# Substitutions in a minibinder against a DUF1320 domain-containing protein

The target was a DUF1320 domain-containing protein, possibly just one domain of it. Its site spanned helices and adjoining loops, mixing hydrophobic side chains with polar and charged ones.

Target sequence: MAFLTQTELITVAPLEIVKLINNDDENITDEIITESIDIMKSYLFKYYDTKKIFEAESDARSKVILKYLKDIVIHEIYKRRSSRYNETAKADYDEAMLWLDKVAKGSIDVDLPTNNEDEDNQNASSFMRTGGRKSYRNHW

The starting binder had 64 residues: HNPNLSKEDKEMIAMVQMMIKESLKIKKELKKLTDDEEIYKIIQDTFADIGLGLWALLQKIENR

The two are predicted to dock like this:
């Protein structure tokens, strides 16, 4: 099961619009989704466990990850066609990239699985989302 | 629902939404009528441009 499906893009673009822009080849949109995930991973991997983040399914998926992934995917669809500027898609993309930059620099903490979680909580996978709390950063 | 949308704005939105759906239907039918790869590519590029234009128009009306 793909982490993000094409039909889930309806929160940022009508499905018929996505189908008009793409060549009926679902592989092109899936390629853009895959590439966008890899872009996000390159910003997240320093502090966060990208495997756990993108292995999550259904409602276990982070809503902030889904939001910004959708914004990136829509922008990349427009960029691939590039004959048109869409101010809304660009603004949403810029917000997503700013957020990712802050995450990569450690300027904000996000409630996501961290790379240091196992070190503090050996065999304690029951420490849910609070296992990634700010103590990873404040008590280094 | 935006309470600032006039009756005319709502009619335009409905017409643009219809144009989007019909454009997709027409794209699919045109693609069935040809096996010429150059024509096929022109159809795809043309309807991609139409889709981008209709989306921009829809967003402009909805955000007035």
């Amino acid at each position: 099961m793909a982490f993000l499906t094409q039909t889930e893009l309806i929160t940022v673009a009508p499905l018929e619009i996505v189908k008009l822009i793409n060549n009926d080849d679902e592989n092109i949109t899936d390629e853009i989704i895959t590439e966008s995930i890899d872009i996000m991973k390159s910003y997240l991997f320093k502090y966060y466990d990208t495997k756990k983040i993108f292995e999550a399914e259904s409602d276990a998926r982070s809503k902030v990850i889904l939001k910004y992934l959708k914004d990136i995917v829509i922008h990349e669809i427009y960029k691939r066609r590039s004959s048109r500027y869409n101010e809304t898609a660009k603004a949403d993309y810029d917000e997503a990239m700013l957020w990712l930059d802050k995450v990569a620099k450690g300027s904000i903490d996000v409630d996501l699985p961290t790379n240091n979680e196992d070190e503090d909580n050996q065999n304690a996978s029951s420490f849910m989302r609070t296992g990634g709390r700010k103590s990873y950063r404040n008590h280094w | 629902h935006n309470p600032n949308l006039s009756k005319e704005d709502k009619e335009m939105i409905a017409m643009v939404q219809m144009m989007i759906k019909e454009s997709l239907k027409i794209k699919k039918e045109l693609k069935k009528l040809t096996d010429d790869e150059e024509i096929y590519k022109i159809i795809q590029d043309t309807f991609a441009d139409i889709g981008l234009g209709l989306w921009a128009l829809l967003q402009k009306i909805e955000n007035r």

All structures and binding outcomes here were computed rather than measured, and may be mistaken. Each candidate was made from the current lead, the best design up to that point, and compared with it. Substitutions always refer to the binder.

## K28Y

K28, in the binder's first helix, had no assignable contacts because the starting design could not be placed reliably on the target. The K28Y variant was predicted to bind about as well as the current lead. Trading a positive charge for an aromatic ring left the placement uncertain, and the lysine stayed.

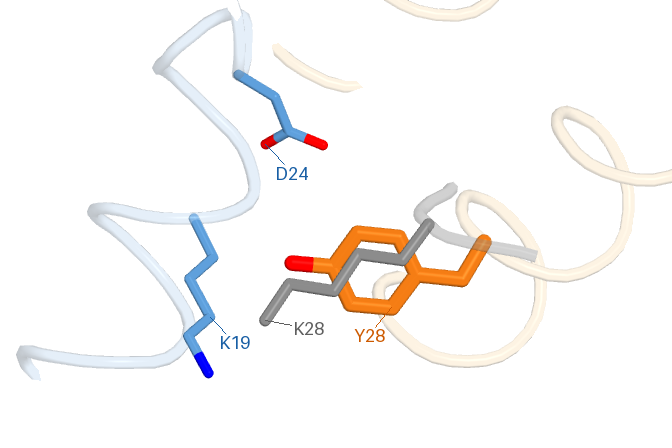
K28Y is shown with target K19 and D24, with the old side chain in gray, the new one in orange and target residues in blue. Throughout, dashed lines are the polar contacts of just the one model drawn; only those that persist from model to model count as bonds in the text.

## D49L and L58F

This pair removed a charge and enlarged a hydrophobic side chain in the second helix, where neither original residue had known partners. Against the target, it made for a worse predicted binder. No dependable pose emerged, and the two effects could not be separated.

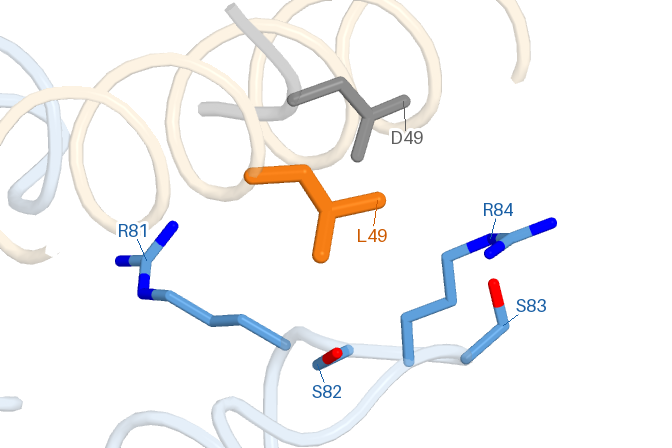
D49L is shown with target R81, S82, S83 and R84.

## L52K

The second helix's L52, also without established contacts, became a positively charged lysine. Bearing L52K, the binder was predicted to bind less strongly. Its position remained unresolved, though a charge may have been unwelcome where a hydrophobic side chain had been.

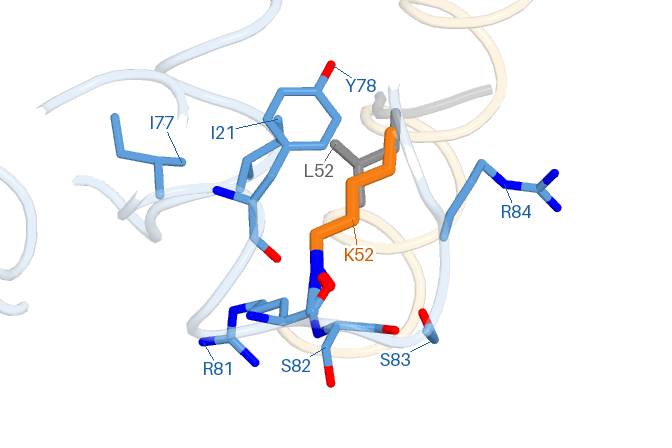
L52K is shown with target I21, I77, Y78 and R81 through R84.

## F47A and L52M

Here the second helix lost the ring of F47, and L52 became a flexible methionine. The partners of both were still unknown. This variant was a weaker predicted binder than the current lead. With no trustworthy pose, neither substitution could be singled out.

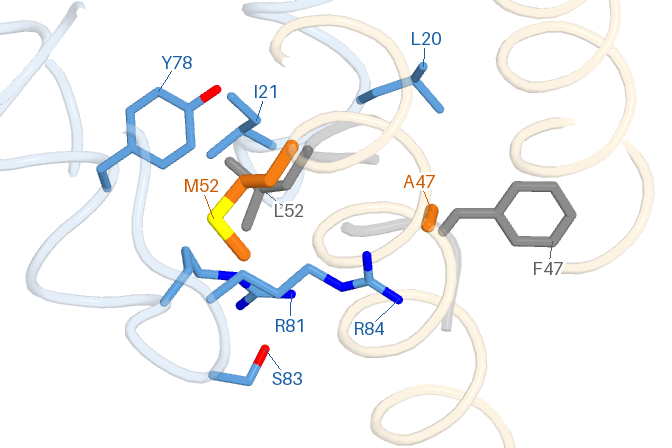
F47A and L52M are shown with target L20, I21, Y78 and R81.

## L52Y

L52, its contacts still undefined, was exchanged for a bulky tyrosine. L52Y made for a worse binder in the predictions. The complex again stayed unsettled, so the starting design remained the current lead.

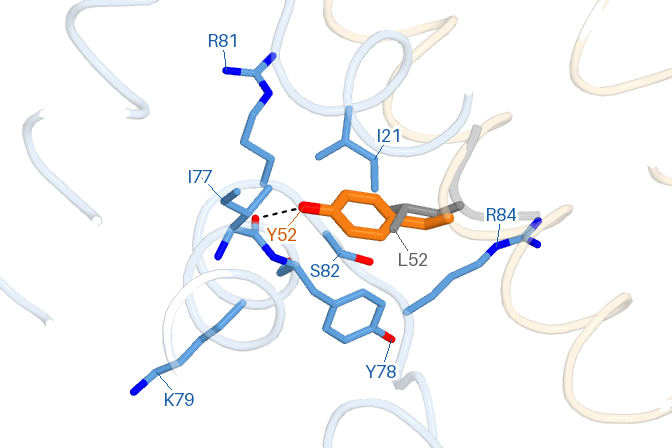
L52Y is shown with target I21, I77, Y78 and R81.

## W55F

W55, further along the second helix and likewise without known partners, became phenylalanine. With W55F, the binder was predicted to bind more strongly, and it became the current lead. A credible pose now appeared, with F55 resting against target A13, P14 and I17. The smaller, wholly nonpolar ring probably fitted this hydrophobic patch better than tryptophan had.

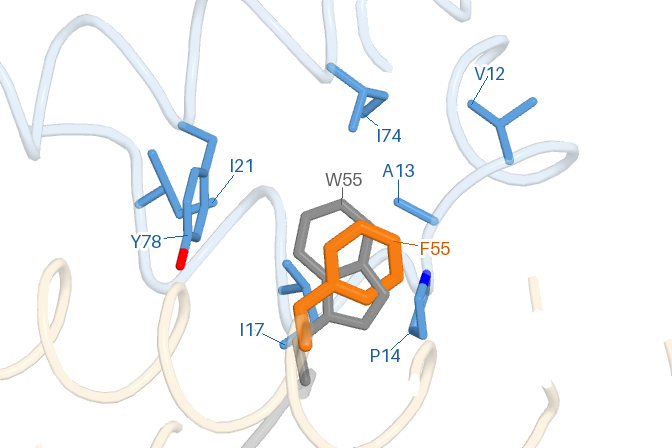
W55F is shown with target A13, P14, I17 and Y78.

## S23E, D45N and L52Y

In the first helix, S23 lay against target L20. In the second, D45 grazed target N23 and R81, while L52 nestled among target I21, Y78 and R81. The triple variant was a far weaker predicted binder than the current lead, and no longer had a reliable pose. L52Y had already been unfavorable alone, but a new charge beside target L20 or a lost one near target R81 could also have contributed.

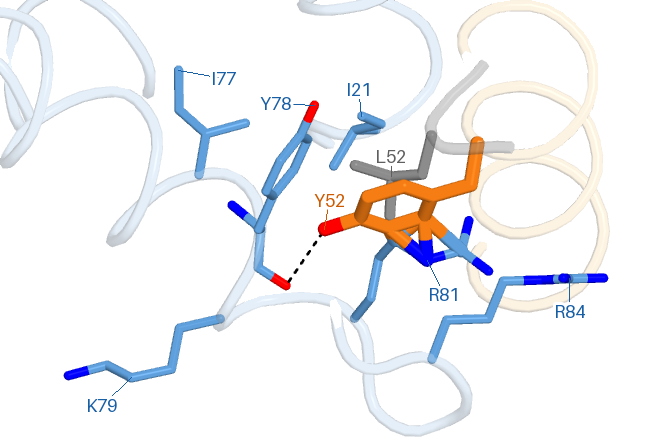
L52Y is shown with target I21, I77, Y78 and R81.

## K31F and F55M

The first helix's K31 formed a salt bridge with target D24, and F55 covered target A13, P14 and I17. Together, K31F and F55M made for a worse predicted binder, whose placement was uncertain. Losing either the charge pair or the rigid ring could have been responsible.

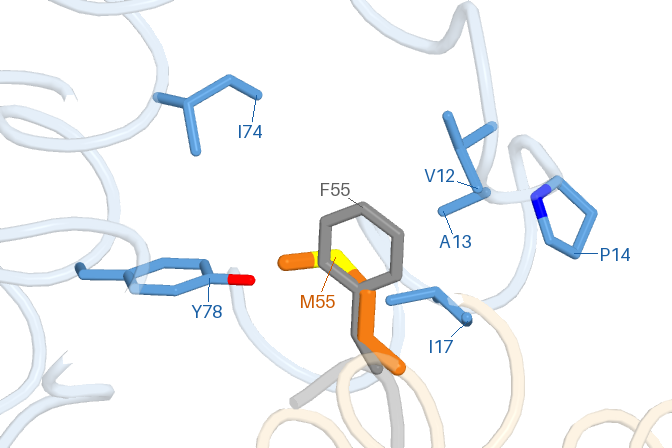
F55M is shown with target A13, P14, I17 and Y78.

## L52V

L52, in contact with target I21, Y78 and R81, was shortened to valine. Bearing L52V, the binder was expected to bind less strongly, and it lost its well-defined pose. Hydrophobicity alone was apparently not enough: valine has less reach than leucine and is less suited to a helix.

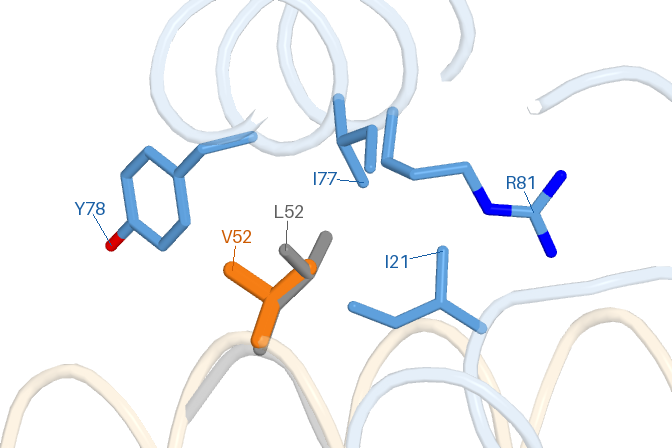
L52V, laid onto the earlier design's pose, is shown with target I21, I77, Y78 and R81.

## E37K

This substitution reversed the charge of E37, a second-helix residue with no persistent target contact. The E37K variant was a stronger predicted binder and became the current lead. K37 made no lasting contact either, although binder D45 gained a hydrogen bond to target N23. Local contacts did not explain the gain, but longer-range attraction to the acidic target may have helped.

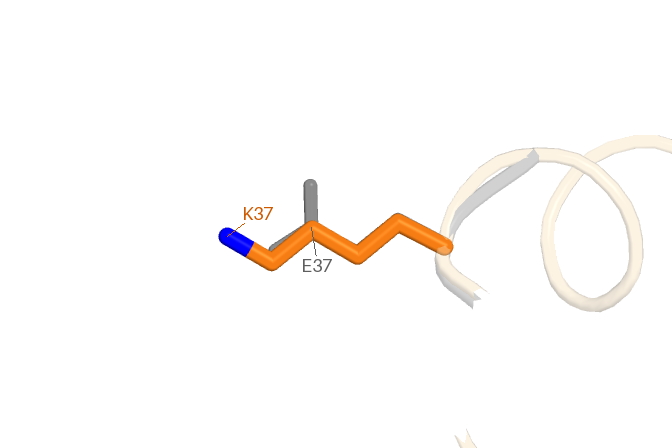
E37K is shown with the old binder laid onto the new pose and no target residue close enough to draw.

## L24N

L24, in the first helix, leaned on target E16, K19 and L20. Against the target, L24N made for a much worse predicted binder, with no dependable pose. A short, polar asparagine probably could not replace leucine's packing against target L20 and the carbon stretches of the two charged side chains.

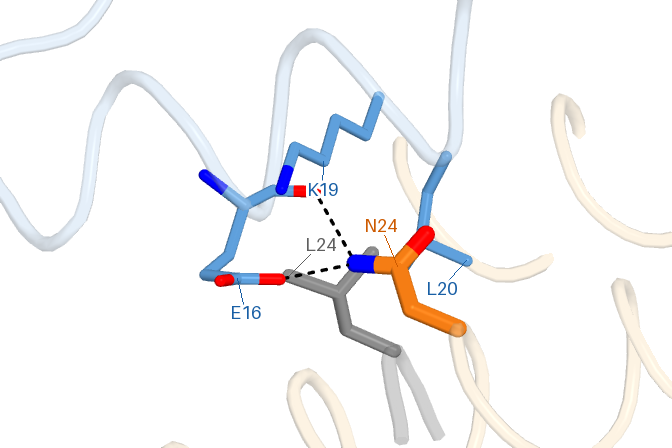
L24N is shown with target E16, K19 and L20.

## K31R, Q44S and F47Y

K31 paired with target D24. In the second helix, Q44 touched target N23 and hydrogen-bonded to the backbone of target D24, while F47 met target L20. With all three substitutions, the binder was predicted to bind more strongly, and they were carried forward.

R31 only brushed target N23 and D24, S44 only brushed target L20 and N23, and Y47 stayed against target L20. Binder D45 and D49 lost their hydrogen bonds to target N23 and S82, respectively. These sparser contacts did not account for the improvement, and no single substitution could be credited.

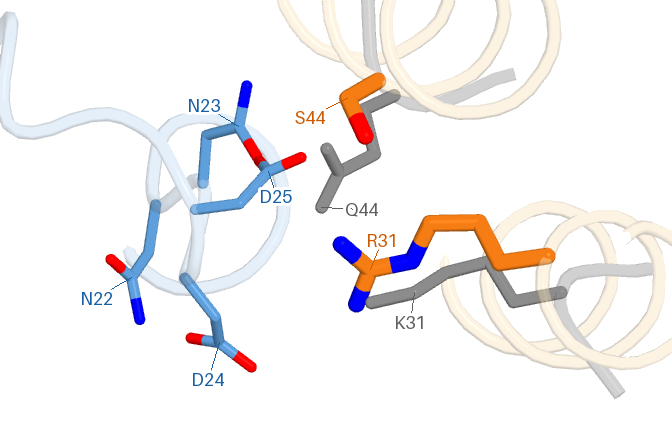
Q44S and K31R are shown with target N22, N23, D24 and D25.

## S23A and Y40K

S23 rested against target L20, whereas Y40, in the second helix, had no consistent partner. The double variant was a stronger predicted binder and took over as the current lead.

A23 made slight contact with target L20, as did K40 with target D25. Binder D49 regained its hydrogen bond to target S82, while binder K27 lost one to the backbone of target L20, and binder Y47 no longer packed against that leucine. Alanine's preference for helices or lysine's charge near an acidic loop may have helped, but neither was tested alone.

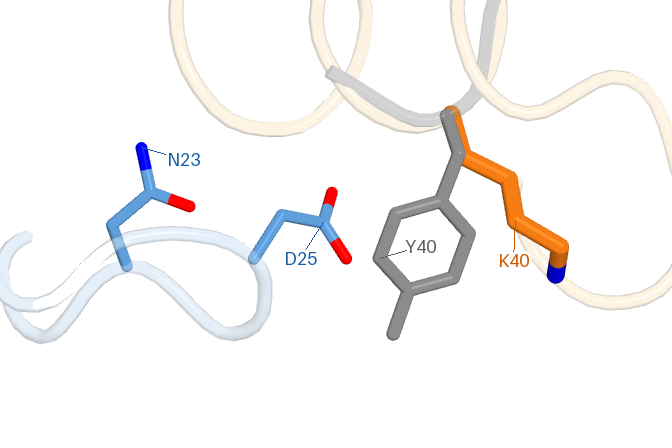
Y40K is shown with target N23 and D25.

## F55Y

This substitution added a hydroxyl to F55, which sat against target A13, P14, I17 and Y78. F55Y made for a far worse predicted binder.

Y55 kept those partners and added a hydrogen bond to the backbone of target V12. Binder K27 gained a bond to the backbone of target K19 but stopped packing on target L20, and binder D49 lost its bond to the backbone of target S83. Accommodating the hydroxyl may have shifted the binder, costing more than the new bonds returned.

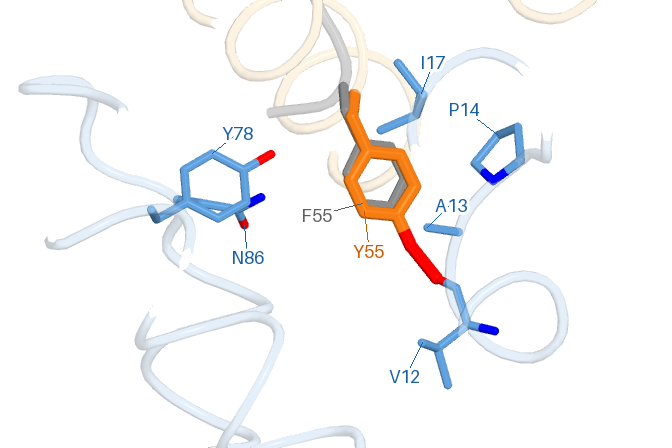
F55Y is shown with target V12, A13, P14, I17 and Y78.

## L52Q

L52 was surrounded by target I21, I77, Y78, R81 and S82, and its backbone hydrogen-bonded to target Y78. Bearing L52Q, the binder was predicted to bind much less strongly and could not be placed reliably. A polar amide probably suited this largely hydrophobic pocket poorly. Taken with the other replacements, this suggested that both leucine's shape and its nonpolar character mattered.

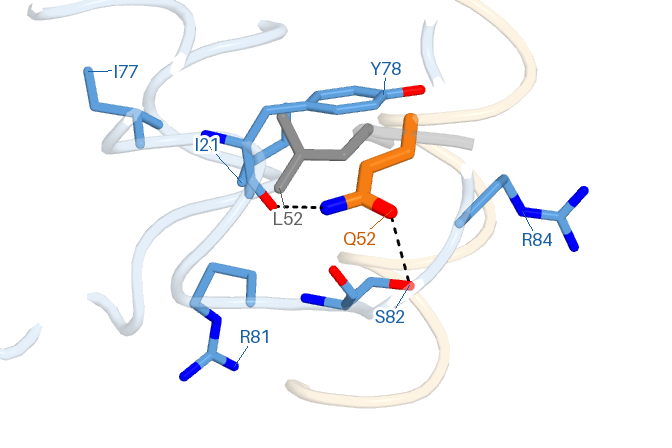
L52Q is shown with target I21, I77, Y78, R81 and S82.

## D45M

D45, which now formed a salt bridge with target R81, became an uncharged methionine. The D45M variant was a far weaker predicted binder than the current lead. M45 found no steady partner. Binder D49 lost its hydrogen bond to the backbone of target S83, while binder K27 gained one to that of target K19. The missing charge pair was the likeliest cause, consistent with the poor result for the earlier candidate containing D45N.

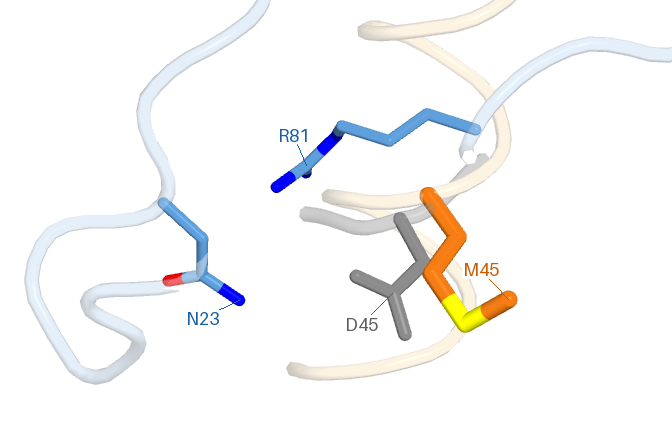
D45M is shown with target N23 and R81.

## The resulting design and what the target favored

The best design carried S23A, K31R, E37K, Y40K, Q44S, F47Y and W55F. It was predicted to bind far better than the start, with a confidently modelled interface.

Final sequence: HNPNLSKEDKEMIAMVQMMIKEALKIKKELRKLTDDKEIKKIISDTYADIGLGLFALLQKIENR

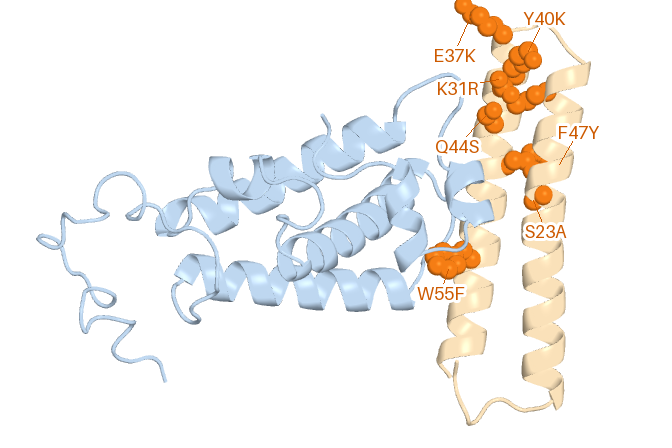
The final complex is shown with the target in pale blue, the binder in pale orange and side chains that differ from the start as orange spheres.

The predictions favored three hydrophobic anchors on the binder: leucine at 24 against target E16, K19 and L20; leucine at 52 among target I21, I77, Y78 and R81; and phenylalanine at 55 over target A13, P14, I17 and Y78.

Around these, they favored complementary charges, most clearly binder D45 opposite target R81. In the final model, binder R31 paired with target D24 and D25, binder K41 with target E26, and binder K60 with target E87. Binder D49 hydrogen-bonded to target S82 and S83, and binder Q59 and N63 to target N86 and T88, respectively. None of these supporting positions was tested in isolation.

The predictions argued against a short polar residue at binder position 24, any of the tested departures from leucine at 52, tryptophan or tyrosine at 55, and removing the negative charge at 45. They favored snug nonpolar packing at the anchors, even over an extra hydrogen bond.